# Designing a minibinder against a DUF1722 protein

Charged side chains sit close to hydrocarbon ones on this surface of a DUF1722 domain-containing protein from Gammaproteobacteria. A binder has to cover the greasy parts without stripping water from a charge and leaving it unpaired. All structures and binding effects here are computed, not measured.

Target: MERVKLYYRQGRREQRGVGLYAREFMAAHPLLPCEEEGRLGDPMLRDNWLERVFAWRRWQELNRQRLTPRALVDFHTRHKLALMAHGPQHYRELGQLVAGAGKGPIRPLADAYIEKFMAALQVRATVKRHTNVLHHLMGYLKQHLDGDDKQELLELIDAYRLGRVPRIVPVTLLNHHFRRFPHDYVANQTYLHMCPEELKLRSYY

Starting binder: SSEEIERLREEFEELYDEAMSSGITPEQREALEELKDAFEVVVEMHEKGRMSDETLAEIIEYLIRMIREEMAQ

Structure prediction before any mutation:
């Protein structure tokens, strides 16, 4: 699959067909992110579905190349903050799998990893867990921000926690500060950055 | 700048009003209302001196983009 639009249209087409046909399609593609068209009207379900679609695409790009222990570790590292938002148990379990990279054949490990990884992303992240991730990100900025900048960020994170603003509002301020105070680990996190294609699908035609 | 902030606030308000006046779905209406609520929160923080002009401008520009994305769906 070359594009997220292909997965989205393919999934919608399968869901719009005969119910038995859609069921057989999902059974043949157990890791493929699928969602009913009517449920994509819910912003939270749509965001989770898009997250899973782009994560699956990144996994397929990884598998188009020779899979190495380094490549698996790098994939996991890029997704650590996203996984943290879906649950500490899933984060811990996937980290334990990756710790075994290089100690045996890589393909069986990668197959176990992606199964657990996609299952972890299917578990809905919570406002509490996202709030914890936002605070964790602020930790990388604490030595760089003055008191006014810290208070501004804390107020936006709290506004998100209380349901007054969507998550992208504190994320926007975090990205503003990370442009001023770059951090390599944070720069590679999928949590803070949508690739141009993902942004285009959610934004503007 | 103070002029840029006023322009962005007016652009958001105009775009929001246009979107809410169109034939939108209940889901689109809810999404747009959430964006307006977020806009009001950040404008209030800025008016109280708790947010810089630069930060407010970036957030409003993003909220404007989110309205356009919602309407393109």
């Amino acid at each position: 699959m070359e594009r997220v639009k292909l997965y989205y249209r393919q999934g919608r087409r399968e869901q719009r067909g005969v119910g038995l046909y859609a069921r057989e399609f999902m059974a043949a593609h157990p890791l493929l992110p699928c969602e009913e068209e009517g449920r994509l009207g819910d912003p939270m379900l749509r965001d989770n579905w898009l997250e899973r679609v782009f994560a699956w695409r990144r996994w397929q790009e990884l598998n188009r190349q020779r899979l190495t222990p380094r490549a698996l570790v790098d994939f996991h590292t890029r997704h650590k903050l996203a996984l943290m938002a879906h649950g500490p148990q899933h984060y811990r379990e996937l980290g334990q799998l990756v710790a075994g990279a290089g100690k045996g054949p890589i393909r069986p490990l990668a197959d176990a990893y992606i199964e657990k990884f996609m299952a972890a992303l299917q578990v809905r992240a919570t406002v509490k867990r996202h709030t914890n991730v936002l605070h964790h990100l602020m930790g990388y900025l604490k030595q760089h921000l003055d008191g006014d900048d810290k208070q501004e960020l804390l107020e936006l994170i709290d506004a998100y926690r209380l349901g007054r603003v969507p998550r992208i509002v504190p994320v926007t301020l975090l990205n503003h500060h990370f442009r001023r105070f770059p951090h390599d680990y944070v720069a590679n996190q999928t949590y803070l950055h949508m690739c141009p294609e993902e942004l285009k699908l959610r934004s503007y035609y | 700048s103070s002029e840029e902030i006023e322009r962005l606030r007016e652009e958001f308000e105009e775009l929001y009003d246009e979107a809410m006046s169109s034939g939108i779905t209940p889901e689109q209406r809810e999404a747009l209302e959430e964006l307006k609520d977020a806009f009001e929160v950040v404008v209030e923080m800025h008016e109280k001196g708790r947010m810089s002009d630069e930060t407010l401008a970036e957030i409003i520009e993003y909220l404007i983009r989110m309205i356009r994305e919602e309407m393109a769906q």

The 73-residue starting design has no reliable binding pose. Each candidate makes swaps in the binder and is compared with the incumbent, the best design so far.

## 1. A38→K/E58→D

What do a lysine in helix 2 and a shorter acid in helix 3 do?

Prediction: The pair is computed to be unfavorable. Neither design settles into a dependable pose, so contacts cannot explain why. The starting design stays.

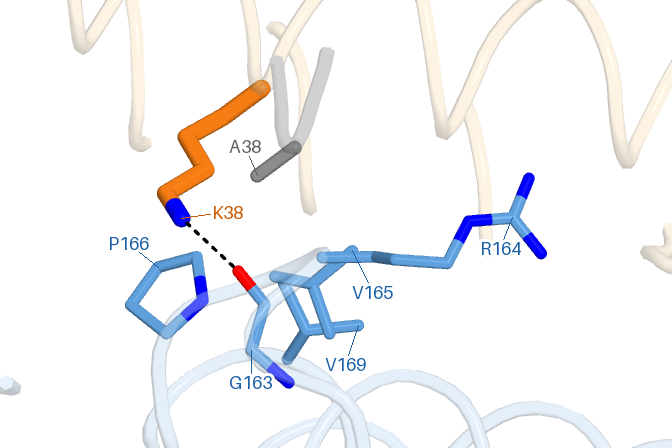
A38→K near target V165 and P166, with the old side chain gray, the new one orange and target residues blue. Only one of the repeated predictions is pictured each time, with dashes for its possible hydrogen bonds; a bond that most other predictions lack is treated as absent in the text.

## 2. E27→A/E54→L

What if an acid in each of helices 2 and 3 turns nonpolar?

Prediction: The swaps are predicted to be neutral. The binder's placement remains uncertain, and neither is kept.

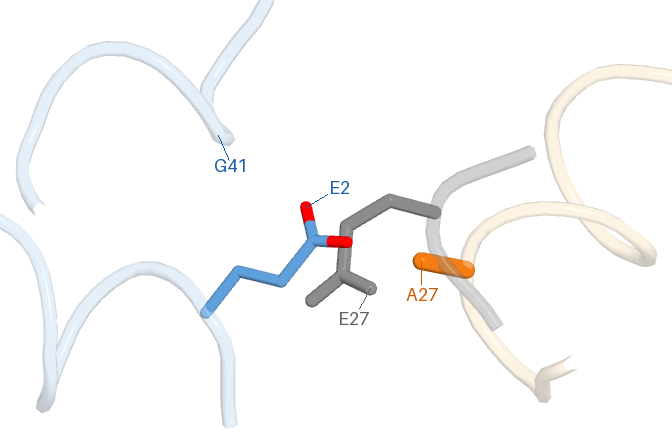
E27→A near target E2 and G41.

## 3. A31→K

How does a lysine fare at this helix 2 position?

Prediction: The predicted effect is positive, and K31 is kept. A credible pose now appears, yet the lysine only grazes target R46 and Y205, too little to explain the gain.

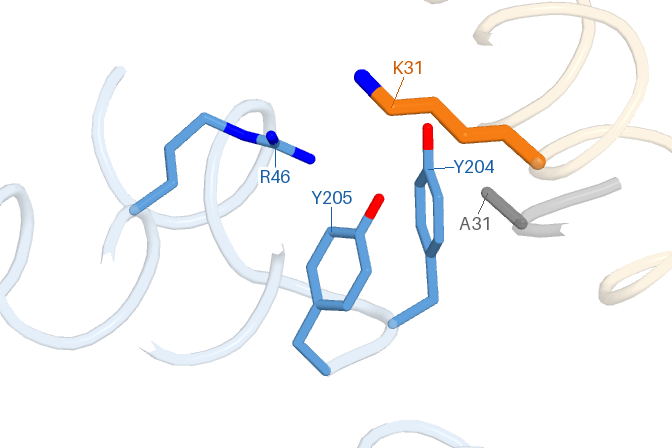
A31→K with target R46, Y204 and Y205.

## 4. R50→Q/S52→T

What comes of two polar swaps in the loop between helices 2 and 3?

Prediction: They are predicted to weaken binding and are dropped. In the incumbent, R50 lies against target E155, and the S52 backbone hydrogen-bonds to target E152. The candidate has no dependable pose. Removing a positive charge beside acids could be responsible, as could threonine's extra methyl.

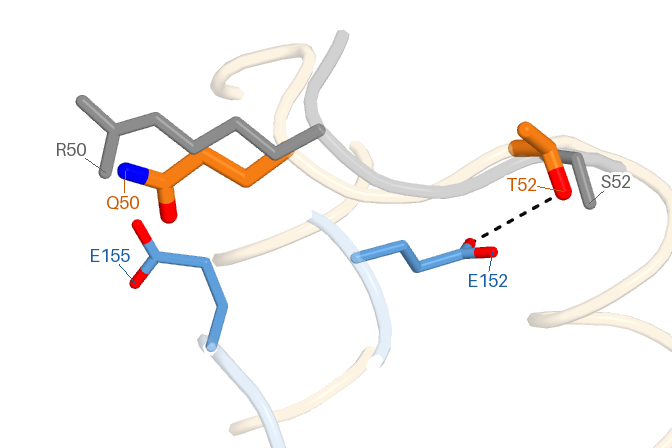
R50→Q/S52→T with target E152 and E155.

## 5. E54→G/Y62→R

What happens when helix 3 takes a glycine and an arginine?

Prediction: The combination is computed to be favorable, and both swaps carry forward. G54 gives up the glutamate's hydrogen bond to target H176 and makes no lasting contact. Where Y62 touched target T172, R62 rests on target I168, presumably using its hydrocarbon stem. Either swap could supply the gain.

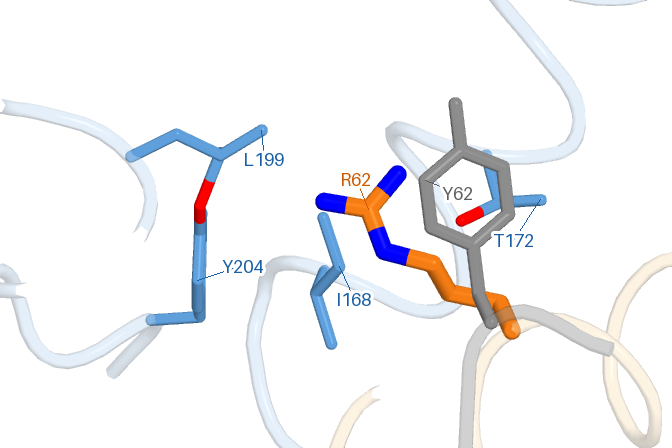
Y62→R with target I168, T172, L199 and Y204.

## 6. M51→Y

How does an aromatic ring fare in the loop?

Prediction: The swap is predicted to be strongly deleterious and is discarded. M51 nestles against target E152 and L156, whereas the tyrosine version has no reliable pose. A rigid ring may not fit where a flexible methionine does.

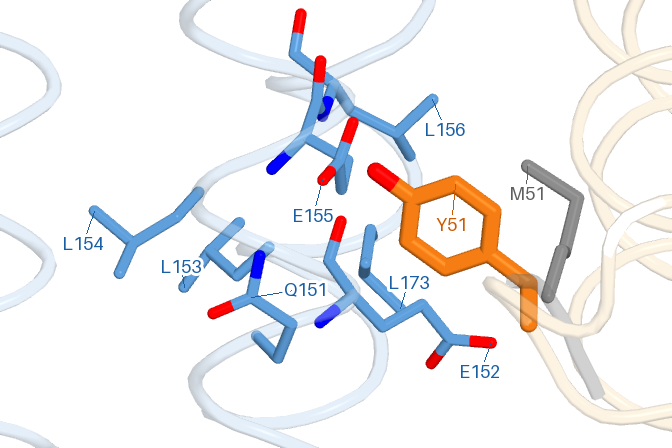
M51→Y laid onto the incumbent's pose, with target E152, E155 and L156.

## 7. A38→L

What does a larger hydrophobe do here in helix 2?

Prediction: The predicted effect is negative, so alanine stays. A38 touches target V165 and P166, but leucine holds only P166. The pose moves, separating binder V41 from target R164 and V165, and binder M45 from target E155. The added bulk seems to push neighbors off the surface.

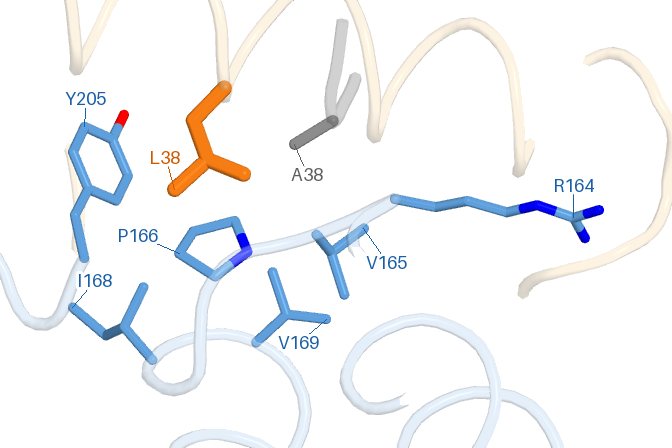
A38→L with target R164, V165, P166 and V169.

## 8. M51→H

What about a smaller, more polar ring in the loop?

Prediction: Histidine is computed to be highly unfavorable, and the incumbent stands. Methionine's packing on target E152 and L156 gives way to an uncertain pose, as with tyrosine. The spot appears to prefer a pliable, nonpolar chain.

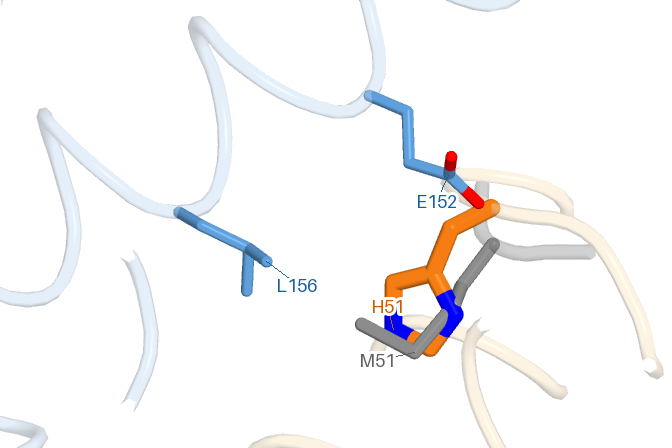
M51→H laid onto the incumbent's pose, with target E152 and L156.

## 9. V41→H/S52→Y

What follows from placing rings in both helix 2 and the loop?

Prediction: The pair is predicted to weaken binding sharply and is rejected. In the incumbent, V41 contacts target R164 and V165, while S52 hydrogen-bonds to target E152 through backbone and side chain. No dependable pose survives. Histidine may be too polar, or tyrosine too large to stand in for serine.

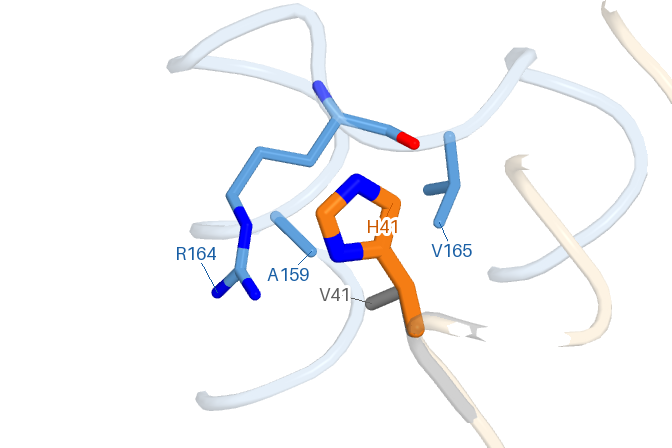
V41→H laid onto the incumbent's pose, with target A159, R164 and V165.

## 10. E58→Q

What if this helix 3 acid becomes an amide?

Prediction: The predicted effect is strongly negative, so E58 remains. The glutamate leans on target H176, hydrogen-bonds to it and forms a salt bridge with target R179. With glutamine, the pose becomes unreliable. The shape is nearly unchanged, so the lost charge or altered hydrogen bonding may matter in this design.

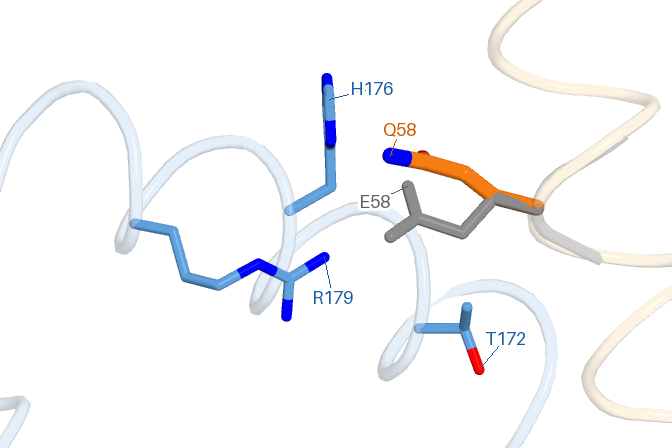
E58→Q laid onto the incumbent's pose, with target T172, H176 and R179.

## 11. E34→Y/M51→N

How do a helix 2 tyrosine and a loop asparagine fare together?

Prediction: They are predicted to be severely deleterious, and neither is kept. The swaps remove E34, which touches and hydrogen-bonds to target Y205, and M51, which covers target E152 and L156. No credible pose remains. Given the earlier methionine replacements, N51 could account for this alone, leaving Y34's effect unknown.

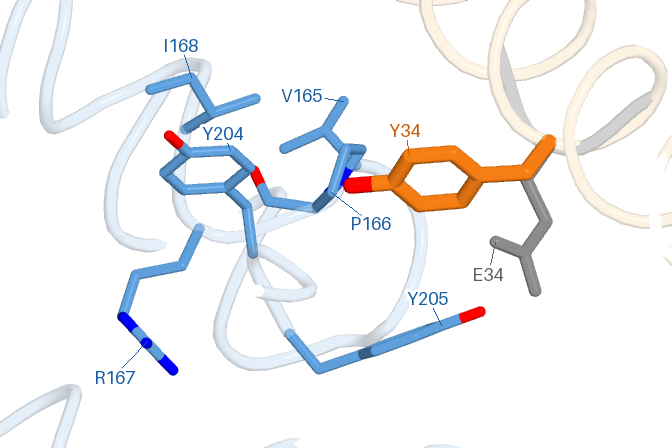
E34→Y laid onto the incumbent's pose, with target P166, Y204 and Y205.

## 12. A38→V/R62→I

What do branched hydrophobes in helices 2 and 3 bring?

Prediction: This candidate is computed to be very unfavorable and is set aside. V38 keeps alanine's contacts with target V165 and P166. I62 meets target T172 instead of arginine's partner I168, and binder M66 loses I168 too. Uncovering that isoleucine may be costly, but the two swaps cannot be separated here.

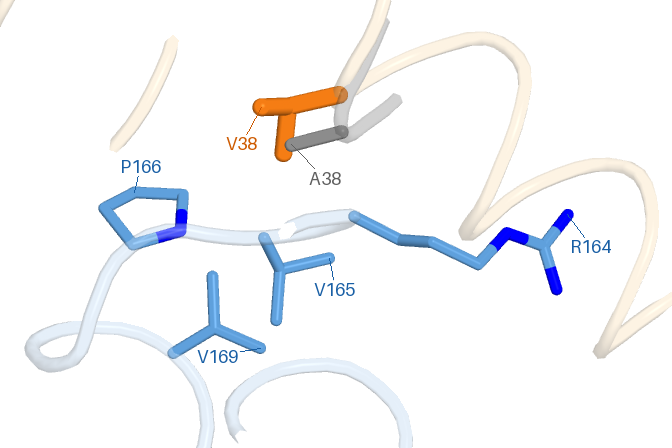
A38→V with target R164, V165, P166 and V169.

## 13. R50→I/S52→N

What if the loop takes an isoleucine and an asparagine?

Prediction: A large weakening of binding is predicted, and the loop stays as it is. R50's contact with target E155 and S52's hydrogen bonds to target E152 disappear along with any reliable pose. As in candidate 4, these acids may favor a positive charge and a small hydroxyl nearby.

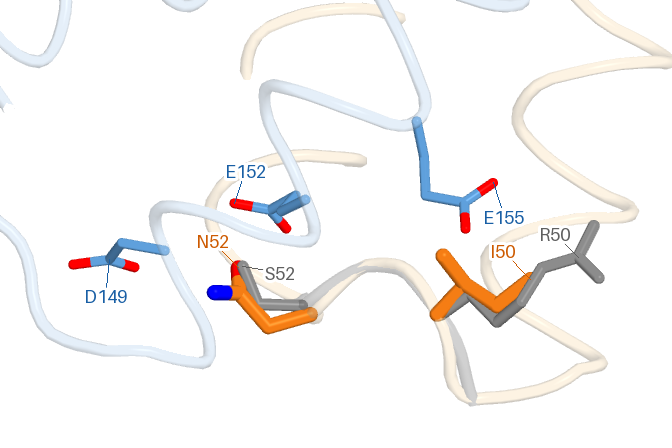
R50→I/S52→N laid onto the incumbent's pose, with target D149, E152 and E155.

## 14. V41→F

How does phenylalanine fare at this helix 2 position?

Prediction: It is predicted to strengthen binding and joins the incumbent. F41 retains valine's contacts with target R164 and V165 and extends to target A159, while binder M45 picks up target E152. The nonpolar ring probably fills space that valine leaves open.

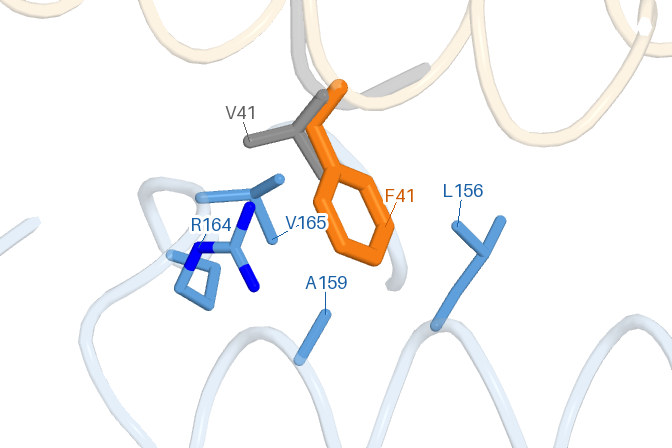
V41→F with target L156, A159, R164 and V165.

## 15. E27→M/M66→E

What if helices 2 and 3 trade an acid and a methionine?

Prediction: The exchange is predicted to be beneficial, and both swaps are kept. E27 only brushed target G41, whereas M27 rests on target D42, perhaps helped by carrying no negative charge. M66 touched target I168; E66 instead meets and hydrogen-bonds to target S203.

Binder E70 also gains a salt bridge to target R46, and binder K31 reaches target P43. Against that, K31 approaches the like charge of R46, and binder A38 loses target P166. Neither swap can claim the net gain alone.

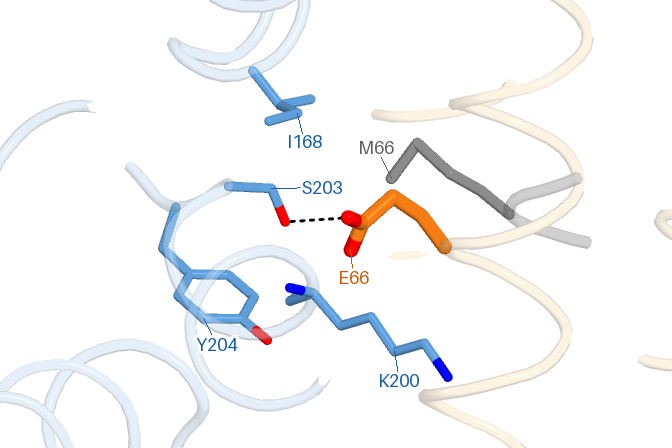
M66→E with target I168, K200, S203 and Y204.

## 16. E34→S/E58→V

What happens when serine and valine replace acids in helices 2 and 3?

Prediction: The pair is predicted to be about neutral, so the incumbent holds. S34 loses the hydrogen bond to target Y205 and only skims it and P166. V58 still touches target H176, but without the hydrogen bond or the salt bridge to target R179.

Binder M27 and K31 lose their packing, though K31 escapes target R46. New contacts may compensate: binder A38, S52 and R62 with target P166, E152 and T172, respectively. Despite candidate 10, a charge at position 58 appears dispensable in this setting.

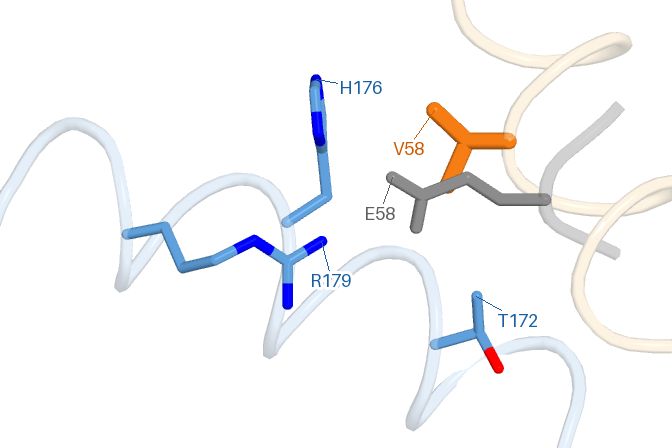
E58→V with target T172, H176 and R179.

## 17. I59→V

What does trimming one carbon from this helix 3 residue do?

Prediction: The computed effect is negligible, and I59 stays. Both side chains sit against target V169, suggesting that the extra carbon adds little.

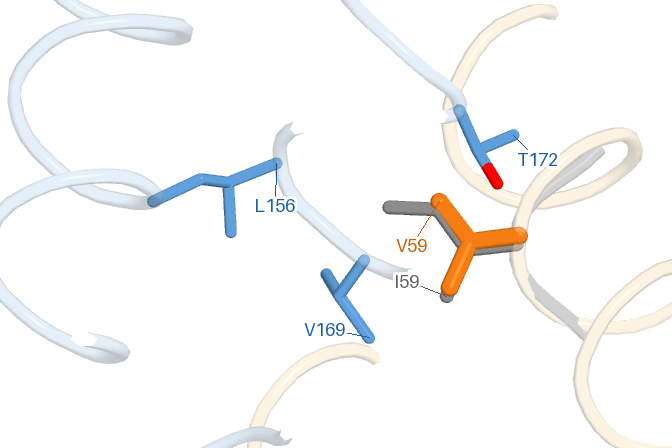
I59→V with target L156, V169 and T172.

## 18. A38→V

How does this helix 2 valine fare on its own?

Prediction: The predicted effect is strongly negative, and alanine is retained. Contact moves from target V165 to P166 as the binder shifts. Binder S52 gains a hydrogen bond to target E152, but M27 and K31 lose target D42 and P43. As with leucine, crowding is a likely cause, perhaps compounded by valine branching close to the helix backbone.

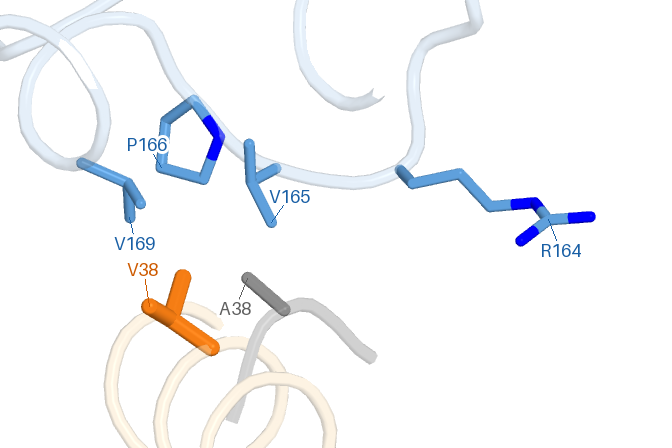
A38→V with target R164, V165, P166 and V169.

## What the predictions favor

The best design is candidate 15, which carries E27→M/A31→K/V41→F/E54→G/Y62→R/M66→E. It has a confidently modelled interface and is predicted to bind far better than the start.

Final binder: SSEEIERLREEFEELYDEAMSSGITPMQREKLEELKDAFEFVVEMHEKGRMSDGTLAEIIERLIREIREEMAQ

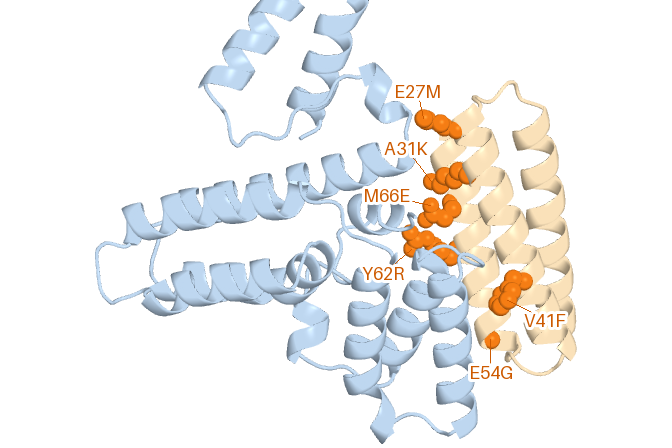
The final complex, with the target pale blue, the binder pale orange and side chains that differ from the start as orange spheres.

The predictions favor nonpolar side chains sized to each spot. Binder position 38 needs a small alanine against target V165, while position 41 benefits from phenylalanine across target A159, R164 and V165. Binder M45 and M51 cover target L156, and either isoleucine or valine at 59 suits target V169.

Polar contacts surround this center. Binder R50 pairs with target E155, and binder S52 and T55 hydrogen-bond to target E152. The acids E66 and E70 engage target S203 and R46. Binder E34 and E58 meet target Y205 and H176/R179, although serine and valine together can replace them. K31 is favored for unclear reasons, and M27, G54, R62 and E66 have support only as parts of paired swaps.

The predictions argue against extra bulk at 38, rings in place of M51, glutamine alone at 58, and replacing R50 and S52 together.